The target is the putative efflux system component YknX from Clostridium magnum, possibly a single domain of it.

Target sequence: MLSMKIKKAITLPLKAIGGSEGNYYVFKNNNGVAKKQTITTGEISGDIVEIKSGVKDGESVITTNVGNLQDGDGVKVVTE

Starting nanobody, numbered sequentially along the chain: EVQLVESGGGLVQAGGSLRLSCVASGITISGYTLAWYRQPPGNERDWVATIIGSRTAYADSVKGRFTVSRDNAKNTLYLQMNSLEPEDTATYYCWDGFRDIWGQGTLVTVSS

Predicted starting complex, target first:
Amino acid sequence: MLSMKIKKAITLPLKAIGGSEGNYYVFKNNNGVAKKQTITTGEISGDIVEIKSGVKDGESVITTNVGNLQDGDGVKVVTE
Amino acid sequence: EVQLVESGGGLVQAGGSLRLSCVASGITISGYTLAWYRQPPGNERDWVATIIGSRTAYADSVKGRFTVSRDNAKNTLYLQMNSLEPEDTATYYCWDGFRDIWGQGTLVTVSS
Repeated sequence: MLSMKIKKAITLPLKAIGGSEGNYYVFKNNNGVAKKQTITTGEISGDIVEIKSGVKDGESVITTNVGNLQDGDGVKVVTE
Repeated sequence: EVQLVESGGGLVQAGGSLRLSCVASGITISGYTLAWYRQPPGNERDWVATIIGSRTAYADSVKGRFTVSRDNAKNTLYLQMNSLEPEDTATYYCWDGFRDIWGQGTLVTVSS
């Protein structure tokens, strides 16, 4: 009797990820404020990175020009 | 104590090539997120390319023309720029995504 659960994968583009091996982070958009969040990564396919921990489904992650950001920076969400 | 120093910029005609170097001192860059950004005159710095380990990603505007690479033995990040266009004119910066450190930049001017 075999039972498997399909886990929804969270993926992010490589350009969103800073840090070093074992110490990766992303910036979340926390109500208009950039928040540096430590993450762990899983499988990497080309330029897409699986996120194992640190980001939940439904959270907003900043993926553009992340090198220009500092923890606590104000950010503007641009819809469309 | 930790420094990134870019070099290799200059004036080049459209269609030409340049190779930029970013030499790191005070750290070993193996395993770091490293990236190239560029700042066109009067504009914000824009992302160009990222390398993490052996994995690379590129902005759409440079994909197929630019190649980012790393030589861990020389502690150096490279950007090979081919088929240069006037729109590539900018100051190019290397970024260490672990310590959030930038180099001083190297100017690339592409003339038509």

All structures and effects described here come from a structure prediction model rather than experiment, and real binding may differ.

## Candidate 1: T50Y+R55V+G97Q

In the binder's CDR2, T50 rests against target L14, and R55 against target L14 and I44. In CDR3, the G97 backbone hydrogen-bonds to target G19 and Y25. Predicted binding is much weaker with these mutations, so the starting design stays. No reliable pose emerges, and the three effects cannot be separated.

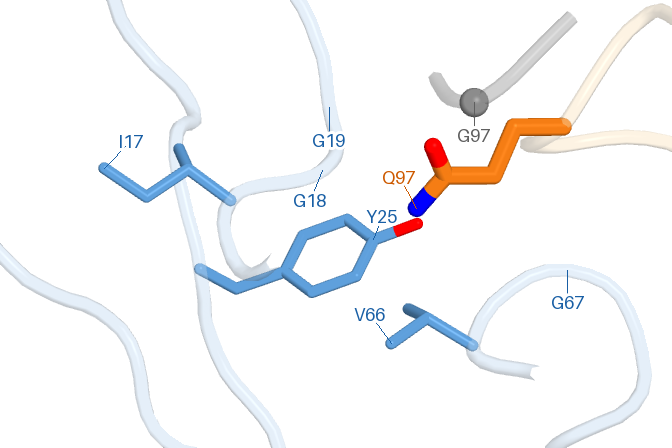
G97Q is shown near target G19 and Y25, with the old side chain gray, the new one orange and target residues blue. Each close-up shows one of several predicted models, with close polar atoms joined by dashes; the text counts only contacts that most of the models share.

## Candidate 2: G31N

G31 in CDR1 shares a backbone hydrogen bond with target E21. Asparagine here is predicted to strengthen binding, and it is carried forward. N31 keeps that bond while its side chain lies against E21 and hydrogen-bonds to it, which probably explains the gain.

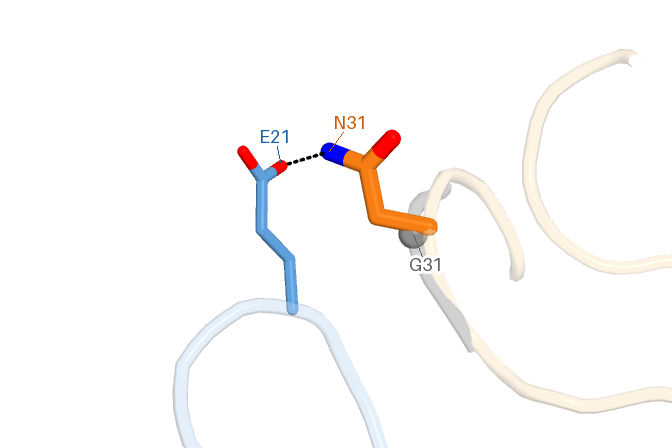
G31N is shown beside target E21.

## Candidate 3: T33P

T33 in CDR1 sits against target G18. Its hydroxyl hydrogen-bonds to the backbone of target I17 and G19, and its own backbone pairs with G19. The mutation is predicted to weaken binding greatly and is dropped. The binder adopts a different pose, with P33 against target L14 and Y24. Proline lacks an amide hydrogen and constrains the chain, so it likely disrupts the backbone pairing.

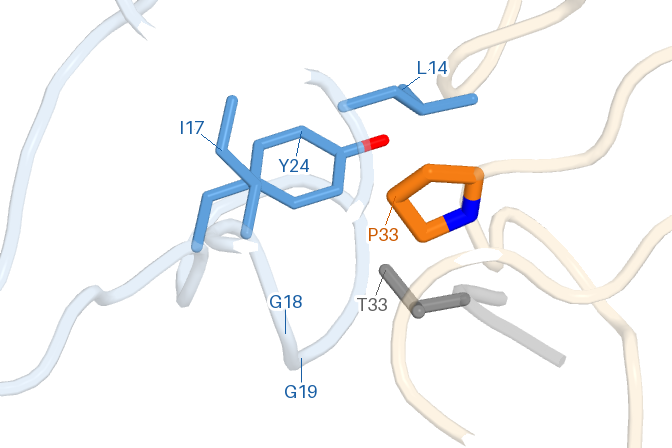
T33P is shown with target L14, I17, G18, G19 and Y24.

## Candidate 4: T56E

T56 in CDR2 only grazes target L14 and D47. Predicted binding is essentially unchanged, and threonine stays. Glutamate makes the same marginal contact, suggesting that this position contributes little.

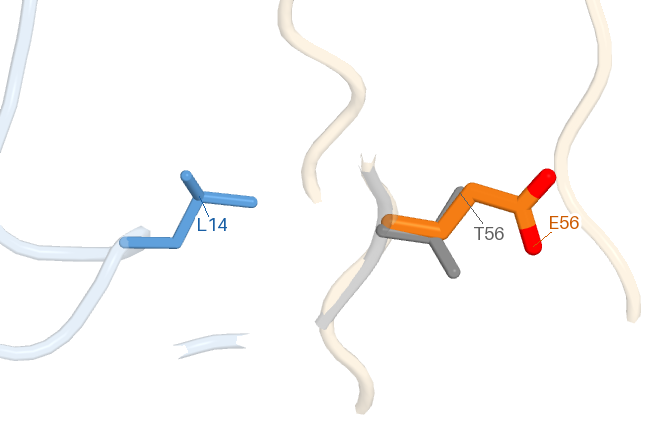
T56E is shown near target L14.

## Candidate 5: N31R+Y32K+F98Y

Binder N31 hydrogen-bonds to target E21, its neighbour Y32 touches target S20, and F98 in CDR3 covers target G19 and S20. Predicted binding is about level with the best design so far, and none of the mutations is kept. R31 forms a salt bridge with E21, while K32 and Y98 preserve the earlier contacts. Elsewhere, binder R45 loses its backbone hydrogen bond to target N65, so gains and losses may cancel.

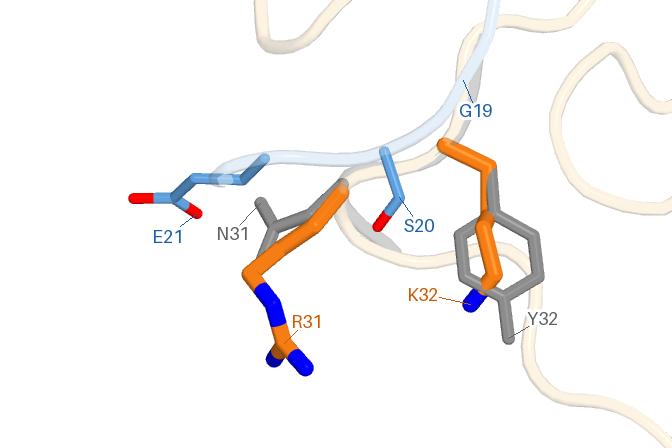
N31R+Y32K is shown with target G19, S20 and E21.

## Candidate 6: I52L+G97D+F98H

I52 in CDR2 nestles among the hydrophobic target residues L14, I17 and Y24. Binder G97 bonds to target G19 and Y25, and F98 lies over target G19 and S20. Together the mutations are predicted to weaken binding sharply, and they are discarded. With no dependable pose, the contacts cannot show which is responsible.

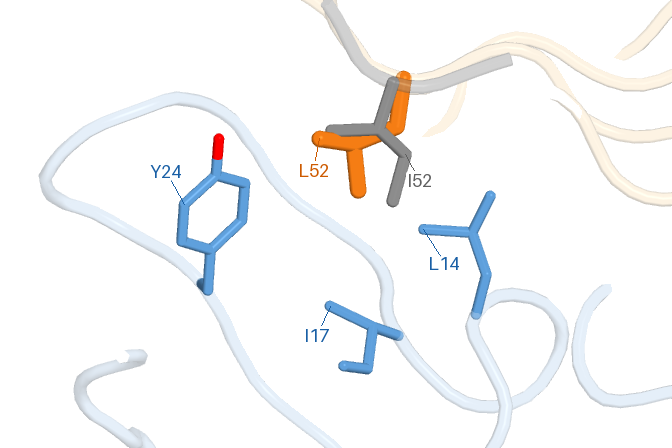
I52L is shown among target L14, I17 and Y24.

## Candidate 7: T33D+T56I+D100L

Binder T33 holds the target loop at I17 to G19, and T56 brushes target L14 and D47. D100 in CDR3, initially hydrogen-bonded to target Q70, now only skims G67, L69 and Q70. Predicted binding is far weaker, and the set is dropped.

The pose shifts: D33 bonds to target Y24, I56 has no stable partner, and L100 meets target I17, G18, Y25 and V66. Binder W47 and W95 gain contacts, but the hydrogen bonds from N31 to the target E21 backbone and from Y37 to the target V66 backbone disappear. A charge at position 33 may be poorly suited to the loop, though this candidate does not isolate it.

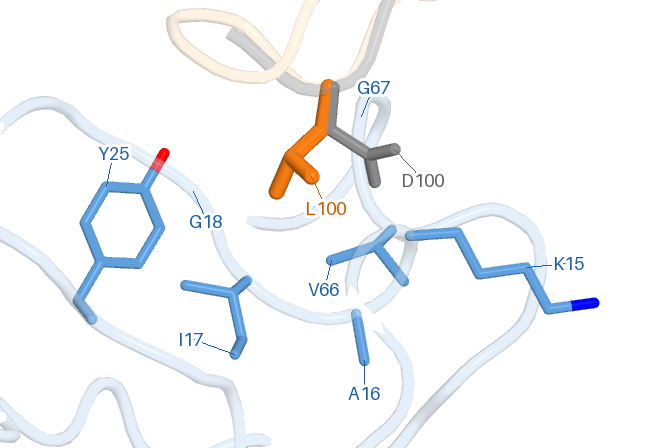
D100L is shown near target I17, G18, Y25 and V66, with the old binder laid onto the new pose.

## Candidate 8: T33Y

Tyrosine replaces the small binder threonine that fits against target I17, G18 and G19. This is predicted to weaken binding severely, so T33 remains. The model cannot place the binder with confidence, plausibly because the ring is too large for the space beside the loop.

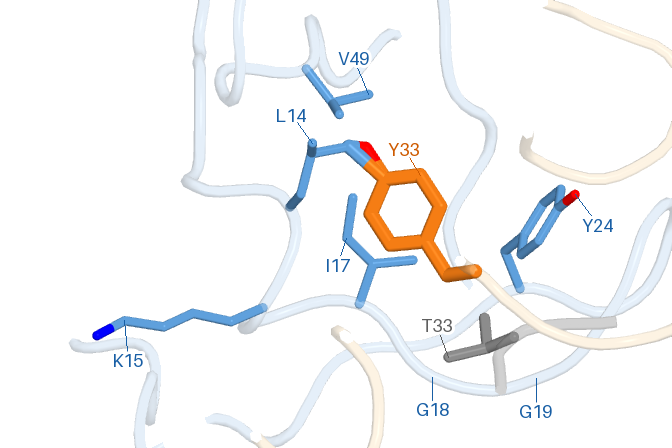
T33Y is shown with target L14, I17, G18, G19 and Y24.

## Candidate 9: G97A

Binder G97 reaches target G19 and Y25 through its backbone. With alanine, predicted binding is much weaker, and glycine is retained. No trustworthy pose results. Even a methyl group may block the close approach, or the loop may need a backbone conformation that favors glycine.

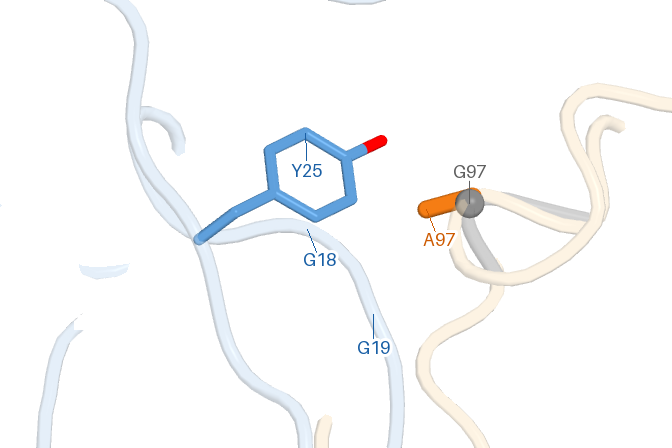
G97A is shown near target G18, G19 and Y25, with the variant laid onto the earlier design's pose.

## Candidate 10: W95S

W95 in CDR3 lies against target G67, as do framework residues Y37 and W102. Serine is predicted to weaken binding greatly and is not kept. The pose becomes uncertain. Glycine leaves the target backbone exposed for a broad ring to cover, and serine is probably too small to do so.

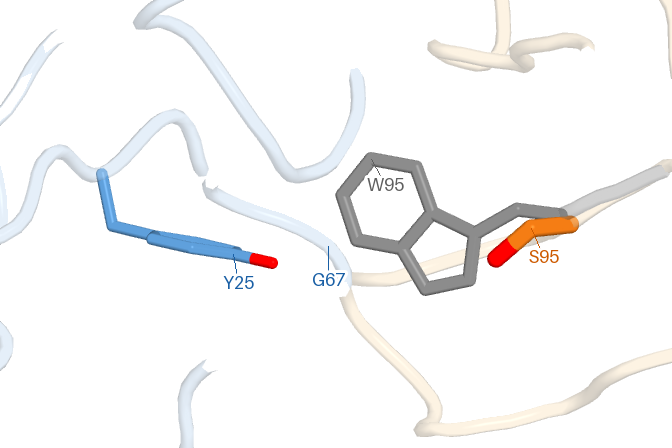
W95S is shown near target Y25 and G67, with the variant laid onto the earlier design's pose.

## Candidate 11: T33I

Binder T33, bonded to target I17 and G19, gives way to another beta-branched residue. Predicted binding is far weaker than for the best design so far, which stands. There is no reliable pose to interpret, and either the extra bulk or the missing hydroxyl could be the cause.

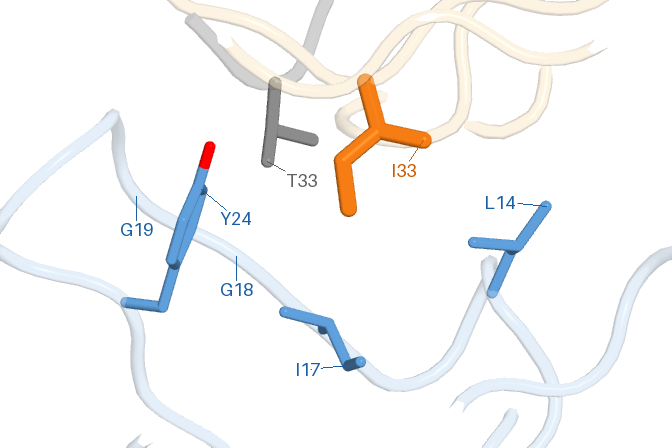
T33I is shown with target L14, I17, G18, G19 and Y24.

## Candidate 12: G97V

Valine adds a branched side chain where binder G97 bonds to target G19 and Y25. It is predicted to weaken binding sharply and is discarded. The binder finds no convincing pose. As with alanine, the likely reason is that this position cannot accommodate a side chain.

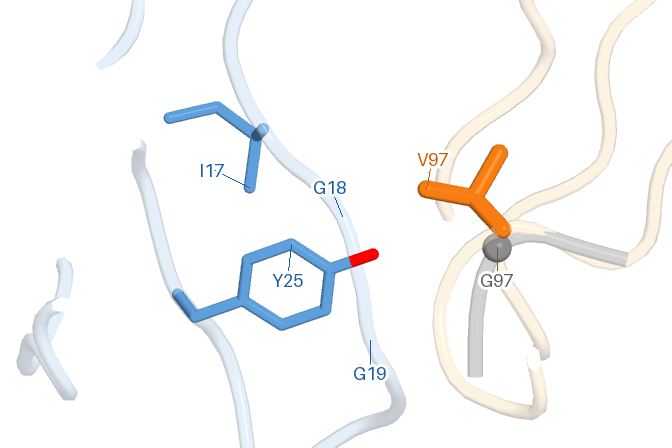
G97V is shown near target I17, G18, G19 and Y25, with the variant laid onto the earlier design's pose.

## Candidate 13: T33Q

Glutamine offers a longer polar side chain where binder T33 bonds to the backbone of target I17 and G19. Much weaker binding is predicted, and threonine stays. The pose is unresolved, but the result suggests that hydrogen-bonding ability cannot make up for a poor fit.

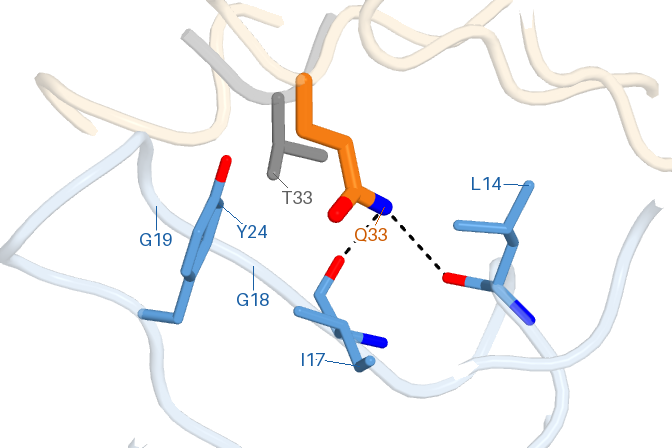
T33Q is shown with target L14, I17, G18, G19 and Y24.

## Candidate 14: F98Y

The ring of binder F98 rests on target G19 and S20. Predicted binding hardly changes, so the mutation is not adopted. Y98 covers the same residues, and its hydroxyl appears to add little.

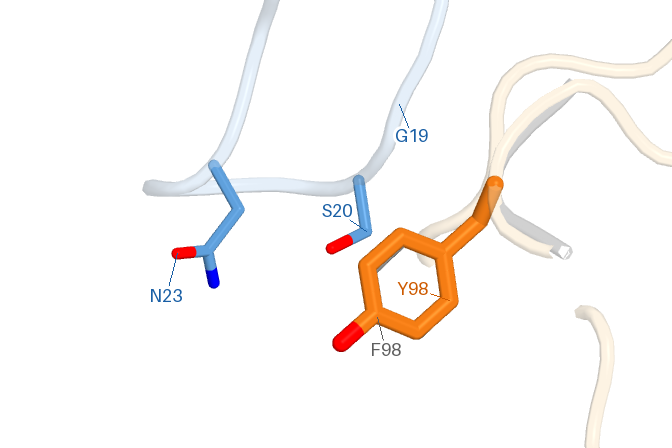
F98Y is shown with target G19, S20 and N23.

## Candidate 15: R55F

Binder R55 leans on target L14 and I44 without forming a salt bridge. Predicted binding is stronger with phenylalanine, which joins G31N in the best design so far. F55 touches the same residues, and an uncharged ring probably suits these hydrophobic side chains better than arginine does.

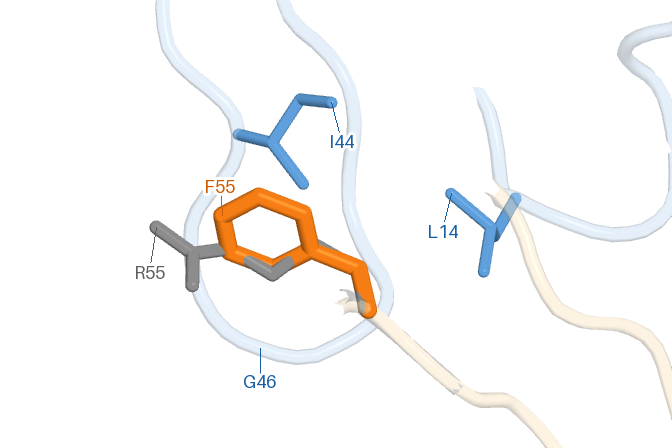
R55F is shown with target L14, I44 and G46.

## Candidate 16: Y32N+F98Y+R99N

Binder Y32 touches target S20, F98 covers target G19 and S20, and R99 in CDR3 has no consistent target contact. The combination is predicted to strengthen binding, and all three mutations are carried forward. N32 only brushes G19 and S20, Y98 keeps the ring's contacts, and N99 remains without a partner. These contacts do not explain the gain. F98Y alone is neutral in candidate 14, hinting at a role for the other mutations or the combination.

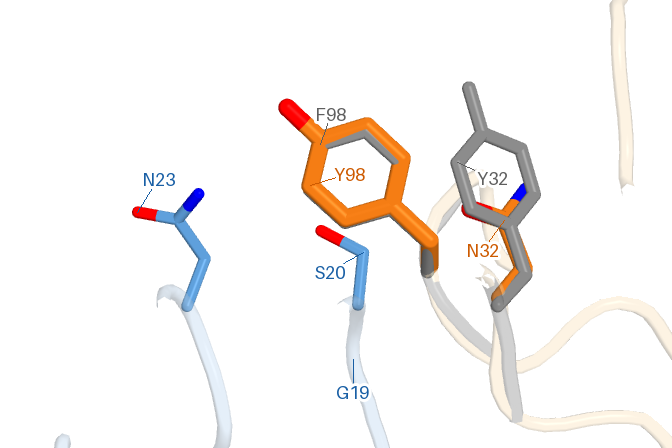
Y32N+F98Y is shown with target G19, S20 and N23.

## Candidate 17: T33V

Valine puts a methyl group in place of the binder T33 hydroxyl that bonds to target I17 and G19. Predicted binding is about the same, and T33 is retained. V33 keeps the backbone bond to G19 and fits against target I17, G18, G19 and Y24. Size and shape therefore seem to matter more than the hydroxyl, and isoleucine's loss probably reflects its extra carbon.

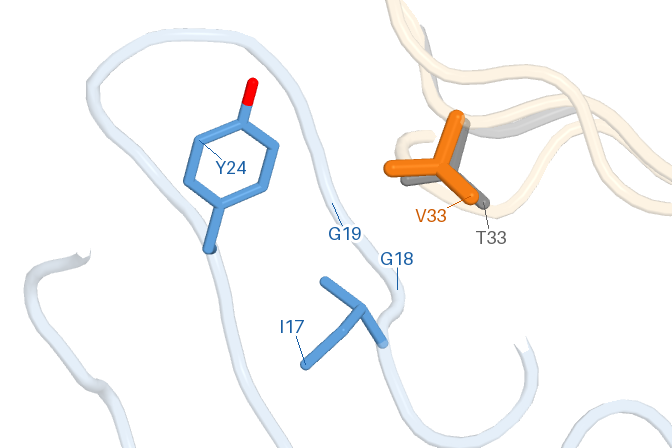
T33V is shown with target I17, G18, G19 and Y24.

## The final design

The best design overall is candidate 16, which carries G31N+Y32N+R55F+F98Y+R99N. Its predicted binding is much stronger than the starting design's, and its interface is modelled with confidence.

Final sequence: EVQLVESGGGLVQAGGSLRLSCVASGITISNNTLAWYRQPPGNERDWVATIIGSFTAYADSVKGRFTVSRDNAKNTLYLQMNSLEPEDTATYYCWDGYNDIWGQGTLVTVSS

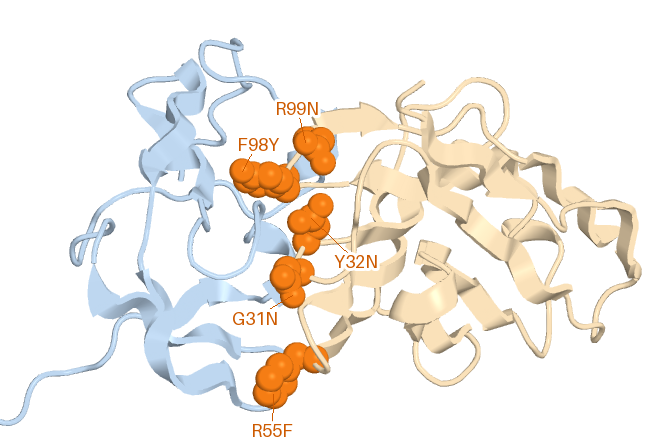
The final complex is shown with the target pale blue, the binder pale orange and the side chains that differ from the start as orange spheres.

## What the target wants

The predictions favor a close backbone fit to the target loop from I17 to E21, made through binder positions 31, 33 and 97. They call for glycine at 97 and threonine or the similarly sized valine at 33. Asparagine is preferred to glycine at 31, where it lies against target E21, although its side-chain hydrogen bond is absent from the final model. Either phenylalanine or tyrosine serves at 98.

Around target L14, the predictions favor hydrophobic contact, supplied by binder T50, I52, F55 and A57, with phenylalanine preferred to arginine at 55. Target G67 is covered by the binder's aromatic Y37, W95 and W102. Nearby, framework R45, D46 and W47 hydrogen-bond to target N65, though no candidate tests the framework contacts.

The changes to avoid, as modelled, are any side chain at binder position 97, proline or anything larger than valine at 33 (and possibly a charge there), and shrinking W95 to a small polar residue.